Designing a minibinder against a DUF6314 domain-containing protein

Target, a DUF6314 domain-containing protein from Rhodobacterales: MLSLAEFTGRWSLSREIADRLGGSGRFDGAAVFSPSPDGLLYEEEGSLTLARGGAFAAQRSYDWRDEGGTVAVHFADGAFFHRFALSERPEAAHFCAPDQYDVAYDFSAWPDWTSRWTVRGPRKDYEMTSRYRRAD

Starting minibinder: MKKREVILYVNGKEIVIDSDTDDDEARKILKEALKGDDEERIEALLIAINLFSPFSIVAELEDD

The predicted pose of the binder on its target:
């Protein structure tokens, strides 16, 4: 059974962005999970390259809180984002009006794993597939 | 929904845009901050902001 502690460490991160509204591209970098009071601090950093042109360095973080068989993900300010089970292919959702964010994780090829976010709204129509491979 | 900030670094300037700012307003903010830049650069910045909110730090890399 997969536990949150098994995520600890550094991951190679590659992300494909398929955007029907013109923002397709890729993000390449790393993600690091490090100990926090309630679980793990998730930090990612890397480079976004848009198919239309433009390159950006970007970083963000989340708090992954351990709830036993589930993980509660919170934004940097402590607000709730989404929650998922530590099962083979968990799914979750977050509504940030007017946009709907849906995620599907795939842990079936652990330690390689993926997340796939689908985002739909009046001005958003994209999918992000992130592939994580252990790097340490 | 809670306000989420995106911090953007362009031309050595720090630009803060709330993540719930609509595209028209964000475009106005960027056009004023980057007066004289072309529309394609403004569009790329808007796209980058939208892909990384909320609570992201985004910095444009210079073209070679």
């Amino acid at each position: 059974m997969l536990s949150l502690a098994e995520f600890t460490g550094r991951w190679s991160l590659s992300r494909e962005i398929a955007d029907r509204l013109g923002g397709s591209g890729r993000f390449d970098g790393a993600a690091v999970f490090s100990p926090s009071p309630d679980g793990l601090l998730y930090e990612e950093e890397g480079s976004l390259t848009l198919a239309r042109g433009g390159a950006f360095a970007a970083q963000r973080s989340y708090d992954w809180r351990d709830e036993g068989g589930t993980v509660a993900v919170h934004f940097a300010d402590g607000a709730f984002f989404h929650r998922f089970a530590l099962s083979e292919r968990p799914e979750a959702a977050h509504f940030c009006a007017p946009d709907q964010y849906d995620v599907a994780y795939d842990f079936s090829a652990w330690p390689d794993w993926t997340s796939r976010w689908t985002v739909r709204g009046p001005r958003k129509d994209y999918e992000m597939t992130s592939r994580y491979r252990r790097a340490d | 929904m809670k306000k989420r900030e995106v911090i953007l670094y362009v031309n050595g300037k720090e630009i803060v845009i709330d993540s719930d700012t609509d595209d028209d307003e964000a475009r106005k903010i960027l056009k004023e901050a980057l007066k004289g830049d072309d529309e394609e650069r403004i569009e790329a910045l808007l796209i980058a902001i939208n892909l990384f909110s909320p609570f992201s730090i985004v910095a444009e890399l210079e073209d070679d």

All structures and effects were computed, not measured, with each effect judged by comparing predicted interfaces.

Step 1. The binder mutation p.Phe55Thr was predicted to be neutral, so the starting design remained the running best. In binder helix 2, Phe55 had rested against target Phe75, Ala76 and Asp77. The smaller threonine met target Arg60 and Tyr62 instead, while binder Arg4 reached target Asp77, perhaps making the exchange an even one.

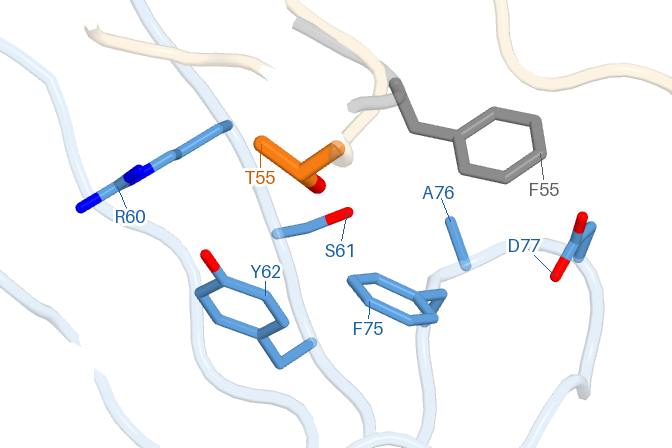
The site of p.Phe55Thr, with the old side chain gray, the new one orange, and target residues, including Arg60, Tyr62 and Phe75, blue. The close-ups each come from a single predicted structure, whose polar contacts are dashed; the description keeps to bonds found in a majority of the models.

Step 2. With p.Ala59Lys, in binder strand 3, the design scored level with the running best, and the mutation was dropped. Both residues formed a backbone hydrogen bond with target Ala57, an interaction that needs no particular side chain.

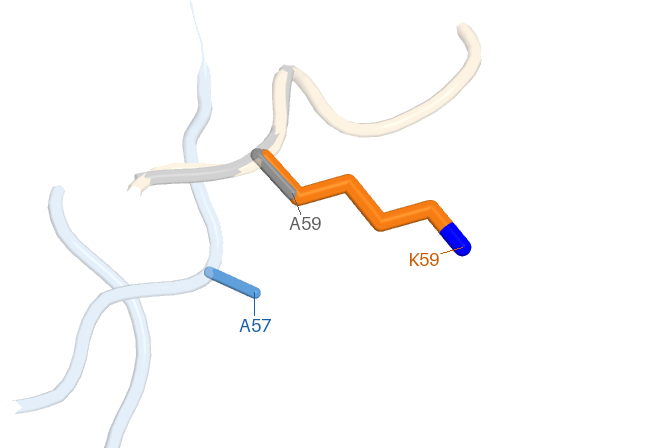
Binder mutation p.Ala59Lys beside target Ala57.

Step 3. The loop mutation p.Lys2Tyr left predicted binding about the same and was not kept. Lysine had touched target Ala79, whereas tyrosine touched Asp77, trading one target loop contact for another.

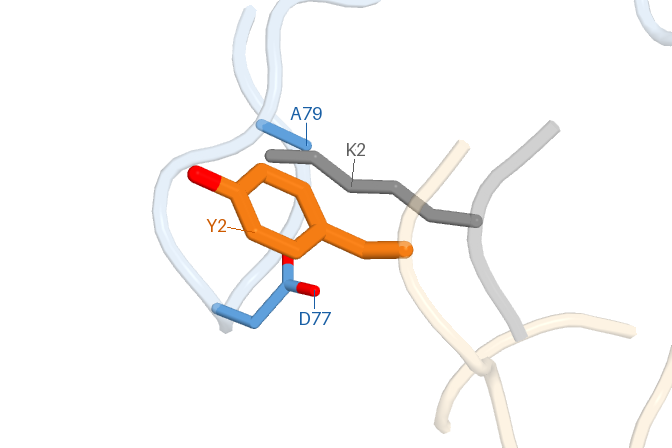
Binder mutation p.Lys2Tyr with target Asp77 and Ala79.

Step 4. The pair p.Ala48Trp + p.Phe55Asn was predicted to impair binding and was discarded. In helix 2, binder Ala48 had lain against target Phe56, and binder Phe55 against target residues 75 to 77. The variant could not be placed reliably. Tryptophan may have been too bulky, but neither mutation was tested alone.

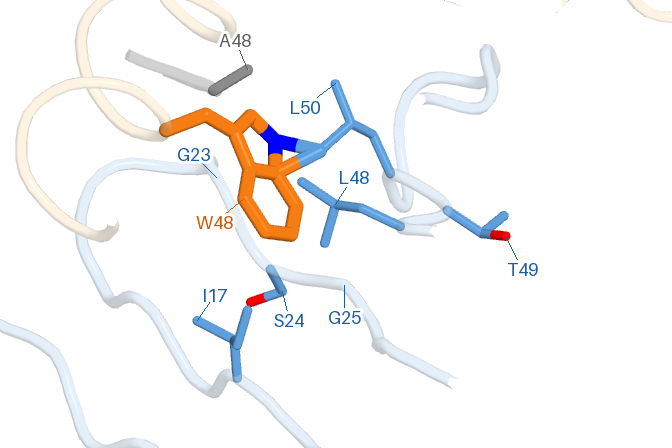
Binder mutation p.Ala48Trp with target Ile17, Gly23, Leu48 and Leu50.

Step 5. The mutation p.Ala59Ile was predicted to be neutral, leaving the running best unchanged. Alanine's backbone bond to target Ala57 gave way to isoleucine packing against target Phe56. Binder Phe52 gained target Ile17 and Met128, but binder Ala48 lost target Phe56, so gains and losses may have cancelled.

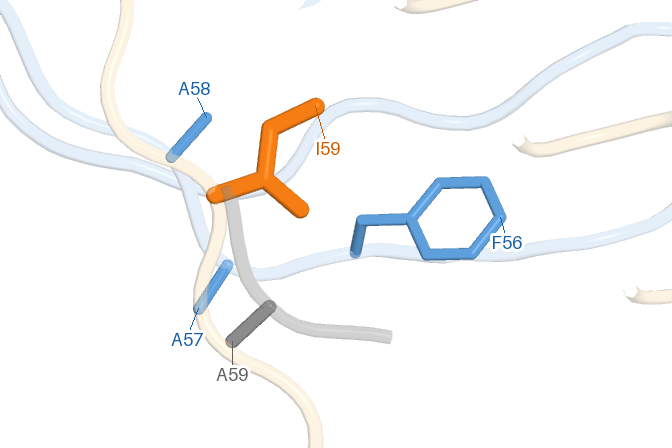
Binder mutation p.Ala59Ile alongside target Phe56, Ala57 and Ala58.

Step 6. The p.Phe52Leu variant was an equally good predicted binder and was not adopted. From helix 2, phenylalanine had contacted target Phe27, Leu48 and Ala58, and leucine retained the last two. An aliphatic hydrophobic side chain apparently sufficed in this design.

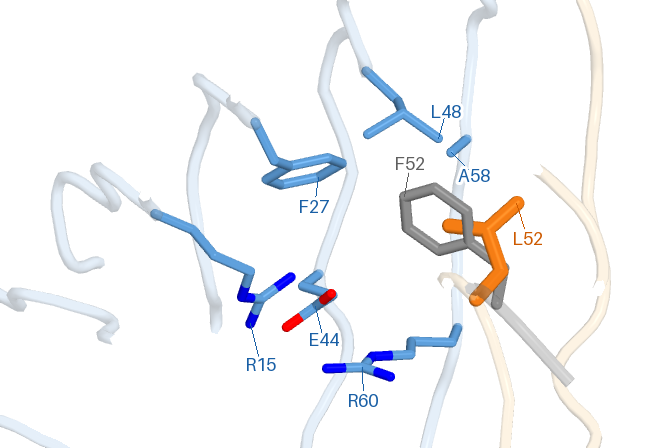
Binder mutation p.Phe52Leu among target Phe27, Leu48 and Ala58.

Step 7. The mutation p.Asn50Tyr was predicted to improve binding and gave a new running best. The helix 2 asparagine had only grazed target Lys124 and Tyr126. Tyrosine lay against both, reached target Asp19 and Leu21, and hydrogen-bonded to target Asp19 and the backbone of target Asp125. Its broad ring and polar tip plausibly suited this partly hydrophobic, partly charged patch. Binder Phe55 also left target Phe75, gaining contacts with target Trp117 and Met128 and a backbone hydrogen bond to target Tyr62.

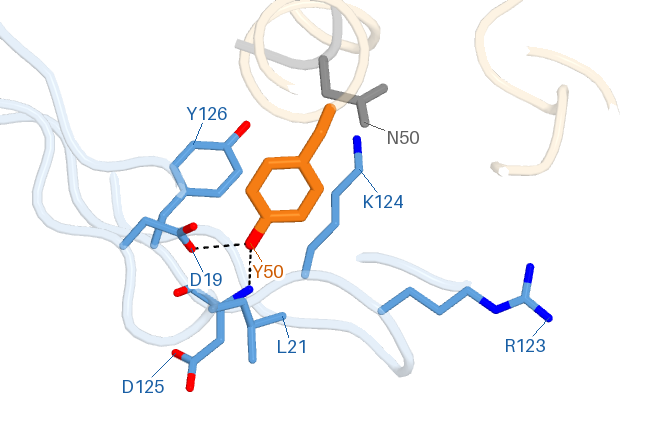
Binder mutation p.Asn50Tyr with target Asp19, Leu21, Lys124, Asp125 and Tyr126.

Step 8. Adding p.Ile57Leu produced a far better predicted binder, which became the running best. In strand 3, isoleucine had leaned on target Arg60, while leucine only brushed target Ala58, Gln59 and Arg60. Binder Phe52 gained target Ile17, and binder Ser56 lost its packing with target Phe75. These small changes did not explain so large an effect.

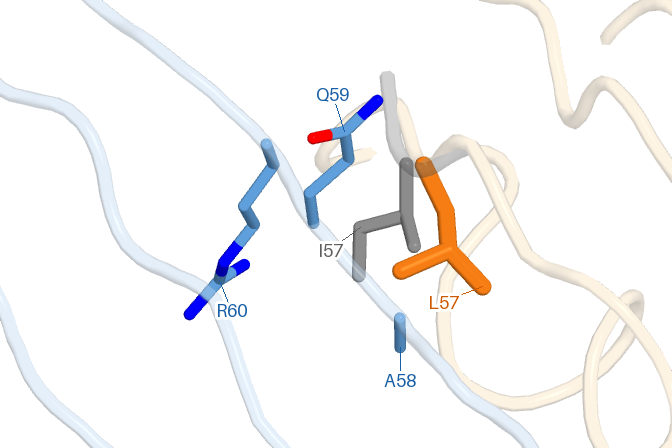
Binder mutation p.Ile57Leu next to target Ala58, Gln59 and Arg60.

Step 9. The neighboring mutation p.Val58Leu scored far below the running best and was rejected. Binder Val58 had by now paired its backbone with target Gln59 and packed against that residue. With leucine, no dependable binding arrangement emerged. Valine's branching near the backbone favors an extended strand, which may have supported the pairing.

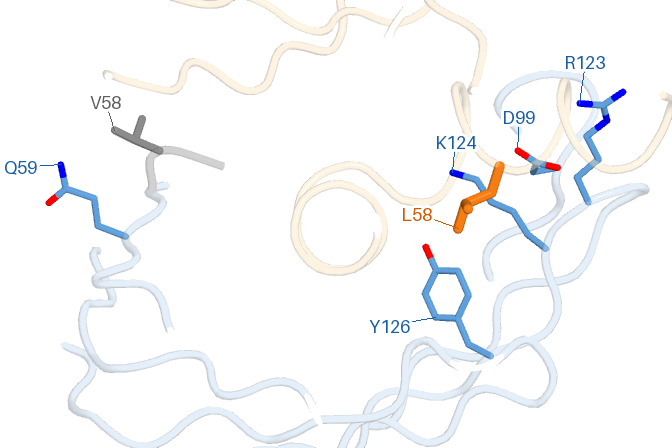
Binder mutation p.Val58Leu, with the variant laid onto the earlier design's pose, and target Gln59, Asp99, Lys124 and Tyr126.

Step 10. The mutation p.Leu57Ser was predicted to be strongly deleterious, so leucine stayed. Where leucine had made only light contact, serine hydrogen-bonded to target Gln59 through both backbone and side chain. However, the binder shifted: its Tyr50 lost target Asp19, its Ala44 lost target Phe56, and its Arg27 approached the similarly charged target Arg123. The new bonds apparently could not offset these costs.

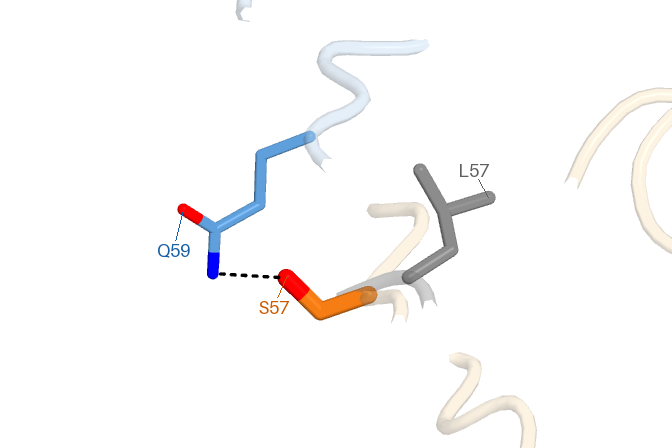
Binder mutation p.Leu57Ser near target Gln59, with the old binder laid onto the new pose.

Step 11. Together, p.Ala44Ser + p.Ser56Pro made a much poorer predicted binder and were set aside. Binder Ala44, in helix 2, had touched target Phe56, and binder Ser56, in the following loop, had skimmed target Arg60 and Phe75. The variant's placement was too uncertain for its contacts to implicate either mutation.

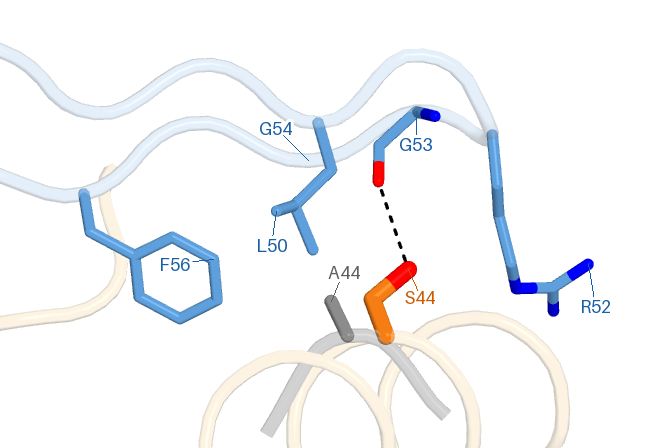
Binder mutation p.Ala44Ser with target Arg52, Gly53 and Phe56.

Step 12. On its own, p.Ser56Pro was predicted to impair binding severely and was also discarded. Again the binder had no reliable placement, so proline alone could account for the previous result. Since serine had made little contact, the likely cause was proline restricting the backbone between helix 2 and strand 3.

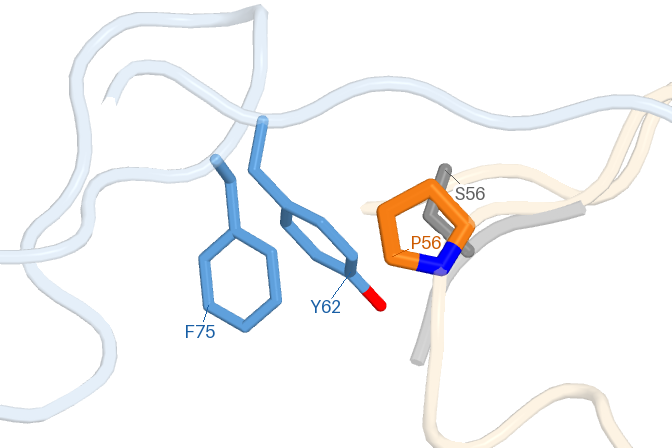
Binder mutation p.Ser56Pro with target Tyr62 and Phe75.

Step 13. The combination p.Ala59Ile + p.Glu62Phe scored far below the running best and was not retained. At binder position 59, isoleucine kept target Phe56 but lost target Ala58. The binder's loop residue Glu62 had hydrogen-bonded to the backbones of target Ala55 and Ala57 and touched target Phe56, whereas phenylalanine merely rested on target Ala57. Losing those bonds was a plausible cause, although p.Ala59Ile had been neutral only in an earlier design and could have contributed.

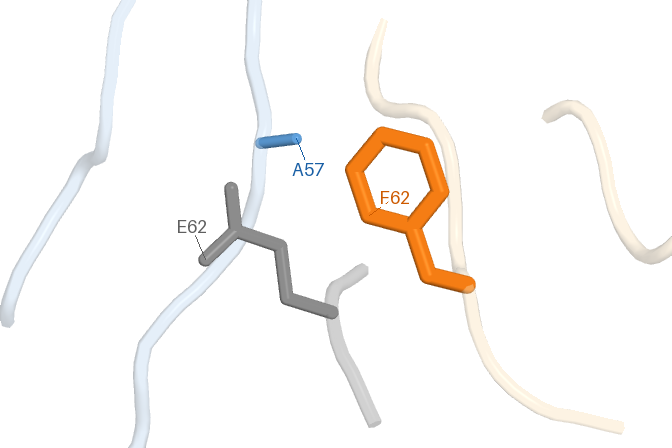
Binder mutation p.Glu62Phe near target Ala57, with the old binder laid onto the new pose.

Step 14. The pair p.Ala44Ser + p.Ala48Val was predicted to be beneficial, and both mutations joined the running best. Like the helix 2 alanines before them, both residues contacted target Phe56. Serine added a hydrogen bond to the backbone of target Gly53, and binder Glu40 gained a salt bridge with target Arg52. A small hydroxyl group and modest extra hydrophobic bulk seemed to fit here, but their contributions were not separated.

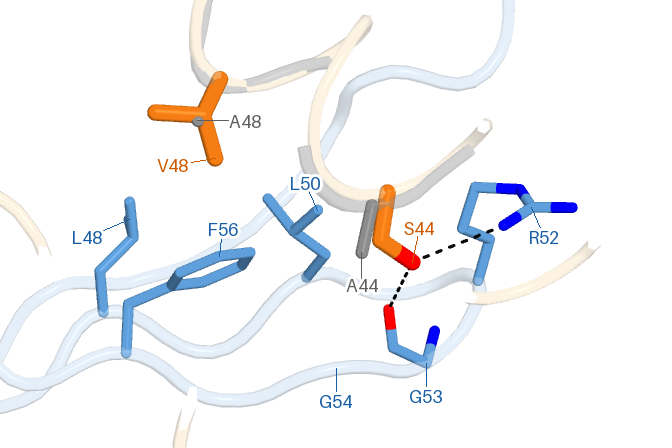
Binder mutations p.Ala44Ser + p.Ala48Val with target Arg52, Gly53 and Phe56.

Step 15. Applied to this running best, p.Phe55Thr was predicted to impair binding greatly and was rejected. Binder Phe55 now sat among target Phe81, Tyr101, Trp117 and Val119, with a backbone hydrogen bond to target Tyr62. Threonine touched only target Phe75, and binder Ser44 and Ala59 lost target Phe56. The same mutation had been neutral in step 1, probably because the ring had not yet occupied this largely aromatic pocket.

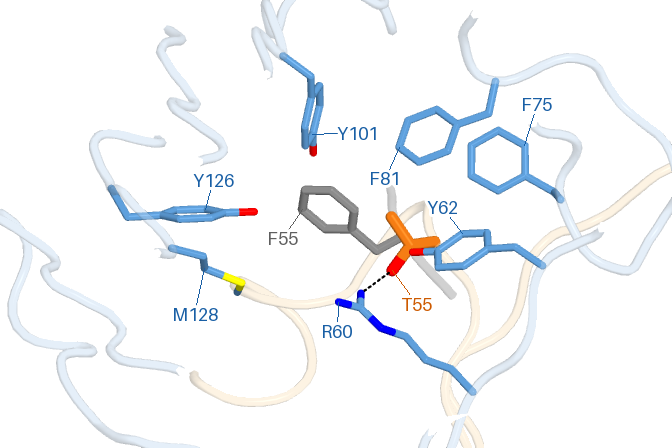
Binder mutation p.Phe55Thr with target Tyr62, Phe75, Phe81 and Tyr101.

Step 16. The p.Tyr50Ser + p.Val58Thr variant was a far poorer predicted binder, and the running best stood. Serine kept the backbone hydrogen bond to target Lys124 but lost tyrosine's packing and its bond to target Asp19. Binder Phe55 also lost target Trp117. Threonine preserved valine's contacts with target Gln59, which suggested, without proving, that removing tyrosine mattered more.

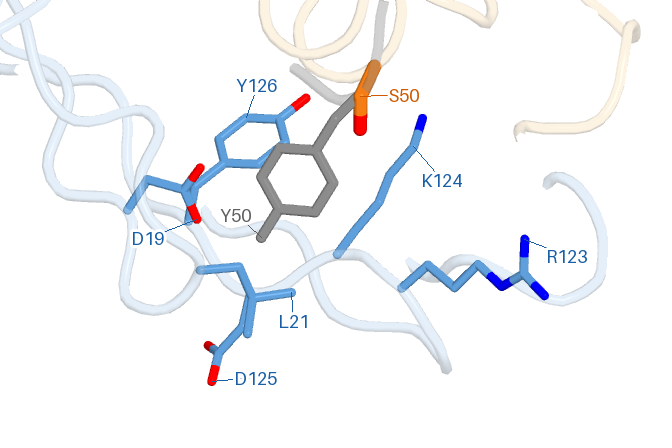
Binder mutation p.Tyr50Ser with target Asp19, Lys124 and Tyr126.

Step 17. The mutations p.Tyr50Arg + p.Phe52Ala were predicted to be highly deleterious and were not kept. Arginine touched only target Lys124, forming no salt bridge with target Asp19, tyrosine's former partner. Alanine made no lasting contact where phenylalanine had met target Ile17, Leu48 and Met128. Binder Leu51 and Phe55 also lost backbone hydrogen bonds. Removing either ring, or both, could have been responsible.

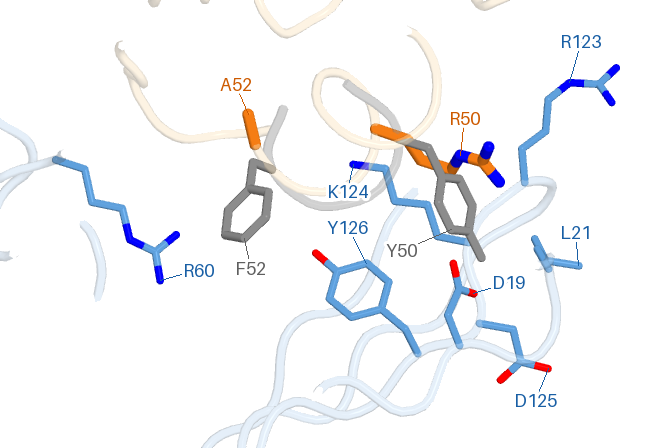
Binder mutations p.Tyr50Arg + p.Phe52Ala with target Asp19, Arg60, Lys124 and Tyr126.

The overall best design carried p.Ala44Ser + p.Ala48Val + p.Asn50Tyr + p.Ile57Leu. It was a far better predicted binder than the start, with a confidently modelled interface.

Final minibinder: MKKREVILYVNGKEIVIDSDTDDDEARKILKEALKGDDEERIESLLIVIYLFSPFSLVAELEDD

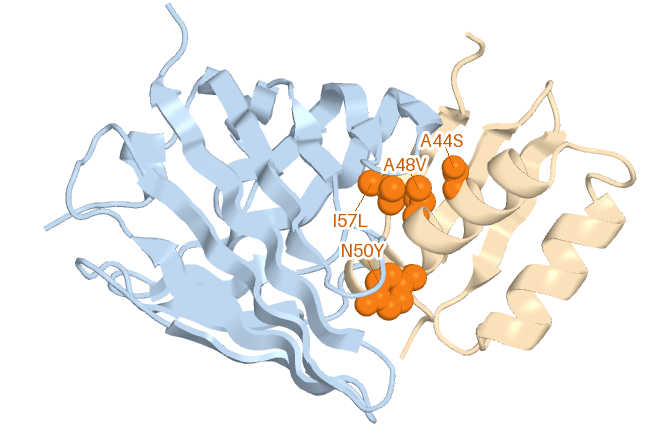
The whole final complex, with the target pale blue, the binder pale orange, and side chains that differ from the start as orange spheres.

Against this target, the predictions favored a largely hydrophobic helix face beside a strand that paired with the target's backbone. On binder helix 2, they favored tyrosine at 50, bridging target Asp19, Lys124 and Tyr126, and phenylalanine at 55 once it reached the pocket around target Trp117. Binder Ile47, Leu51 and Phe52 supplied further hydrophobic contact, with leucine tolerated at 52 in the starting design. Serine at 44 and valine at 48 were favored together beside target Phe56. In the final model, binder Glu40 and Arg4 formed salt bridges with target Arg52 and Asp77, respectively, though neither was tested by mutation.

Along strand 3 and just beyond it, binder Val58, Glu60 and Glu62 paired with the backbones of target Gln59, Ala57 and Ala55. The predictions preferred leucine to isoleucine or serine at binder position 57, and valine to leucine at 58, while positions 2 and 59 tolerated the single mutations tried. They disfavored proline at 56 and, in the later design, threonine at 55. On the weaker evidence of paired mutations, they also disfavored tryptophan at 48, serine or arginine at 50, alanine at 52 and phenylalanine at 62.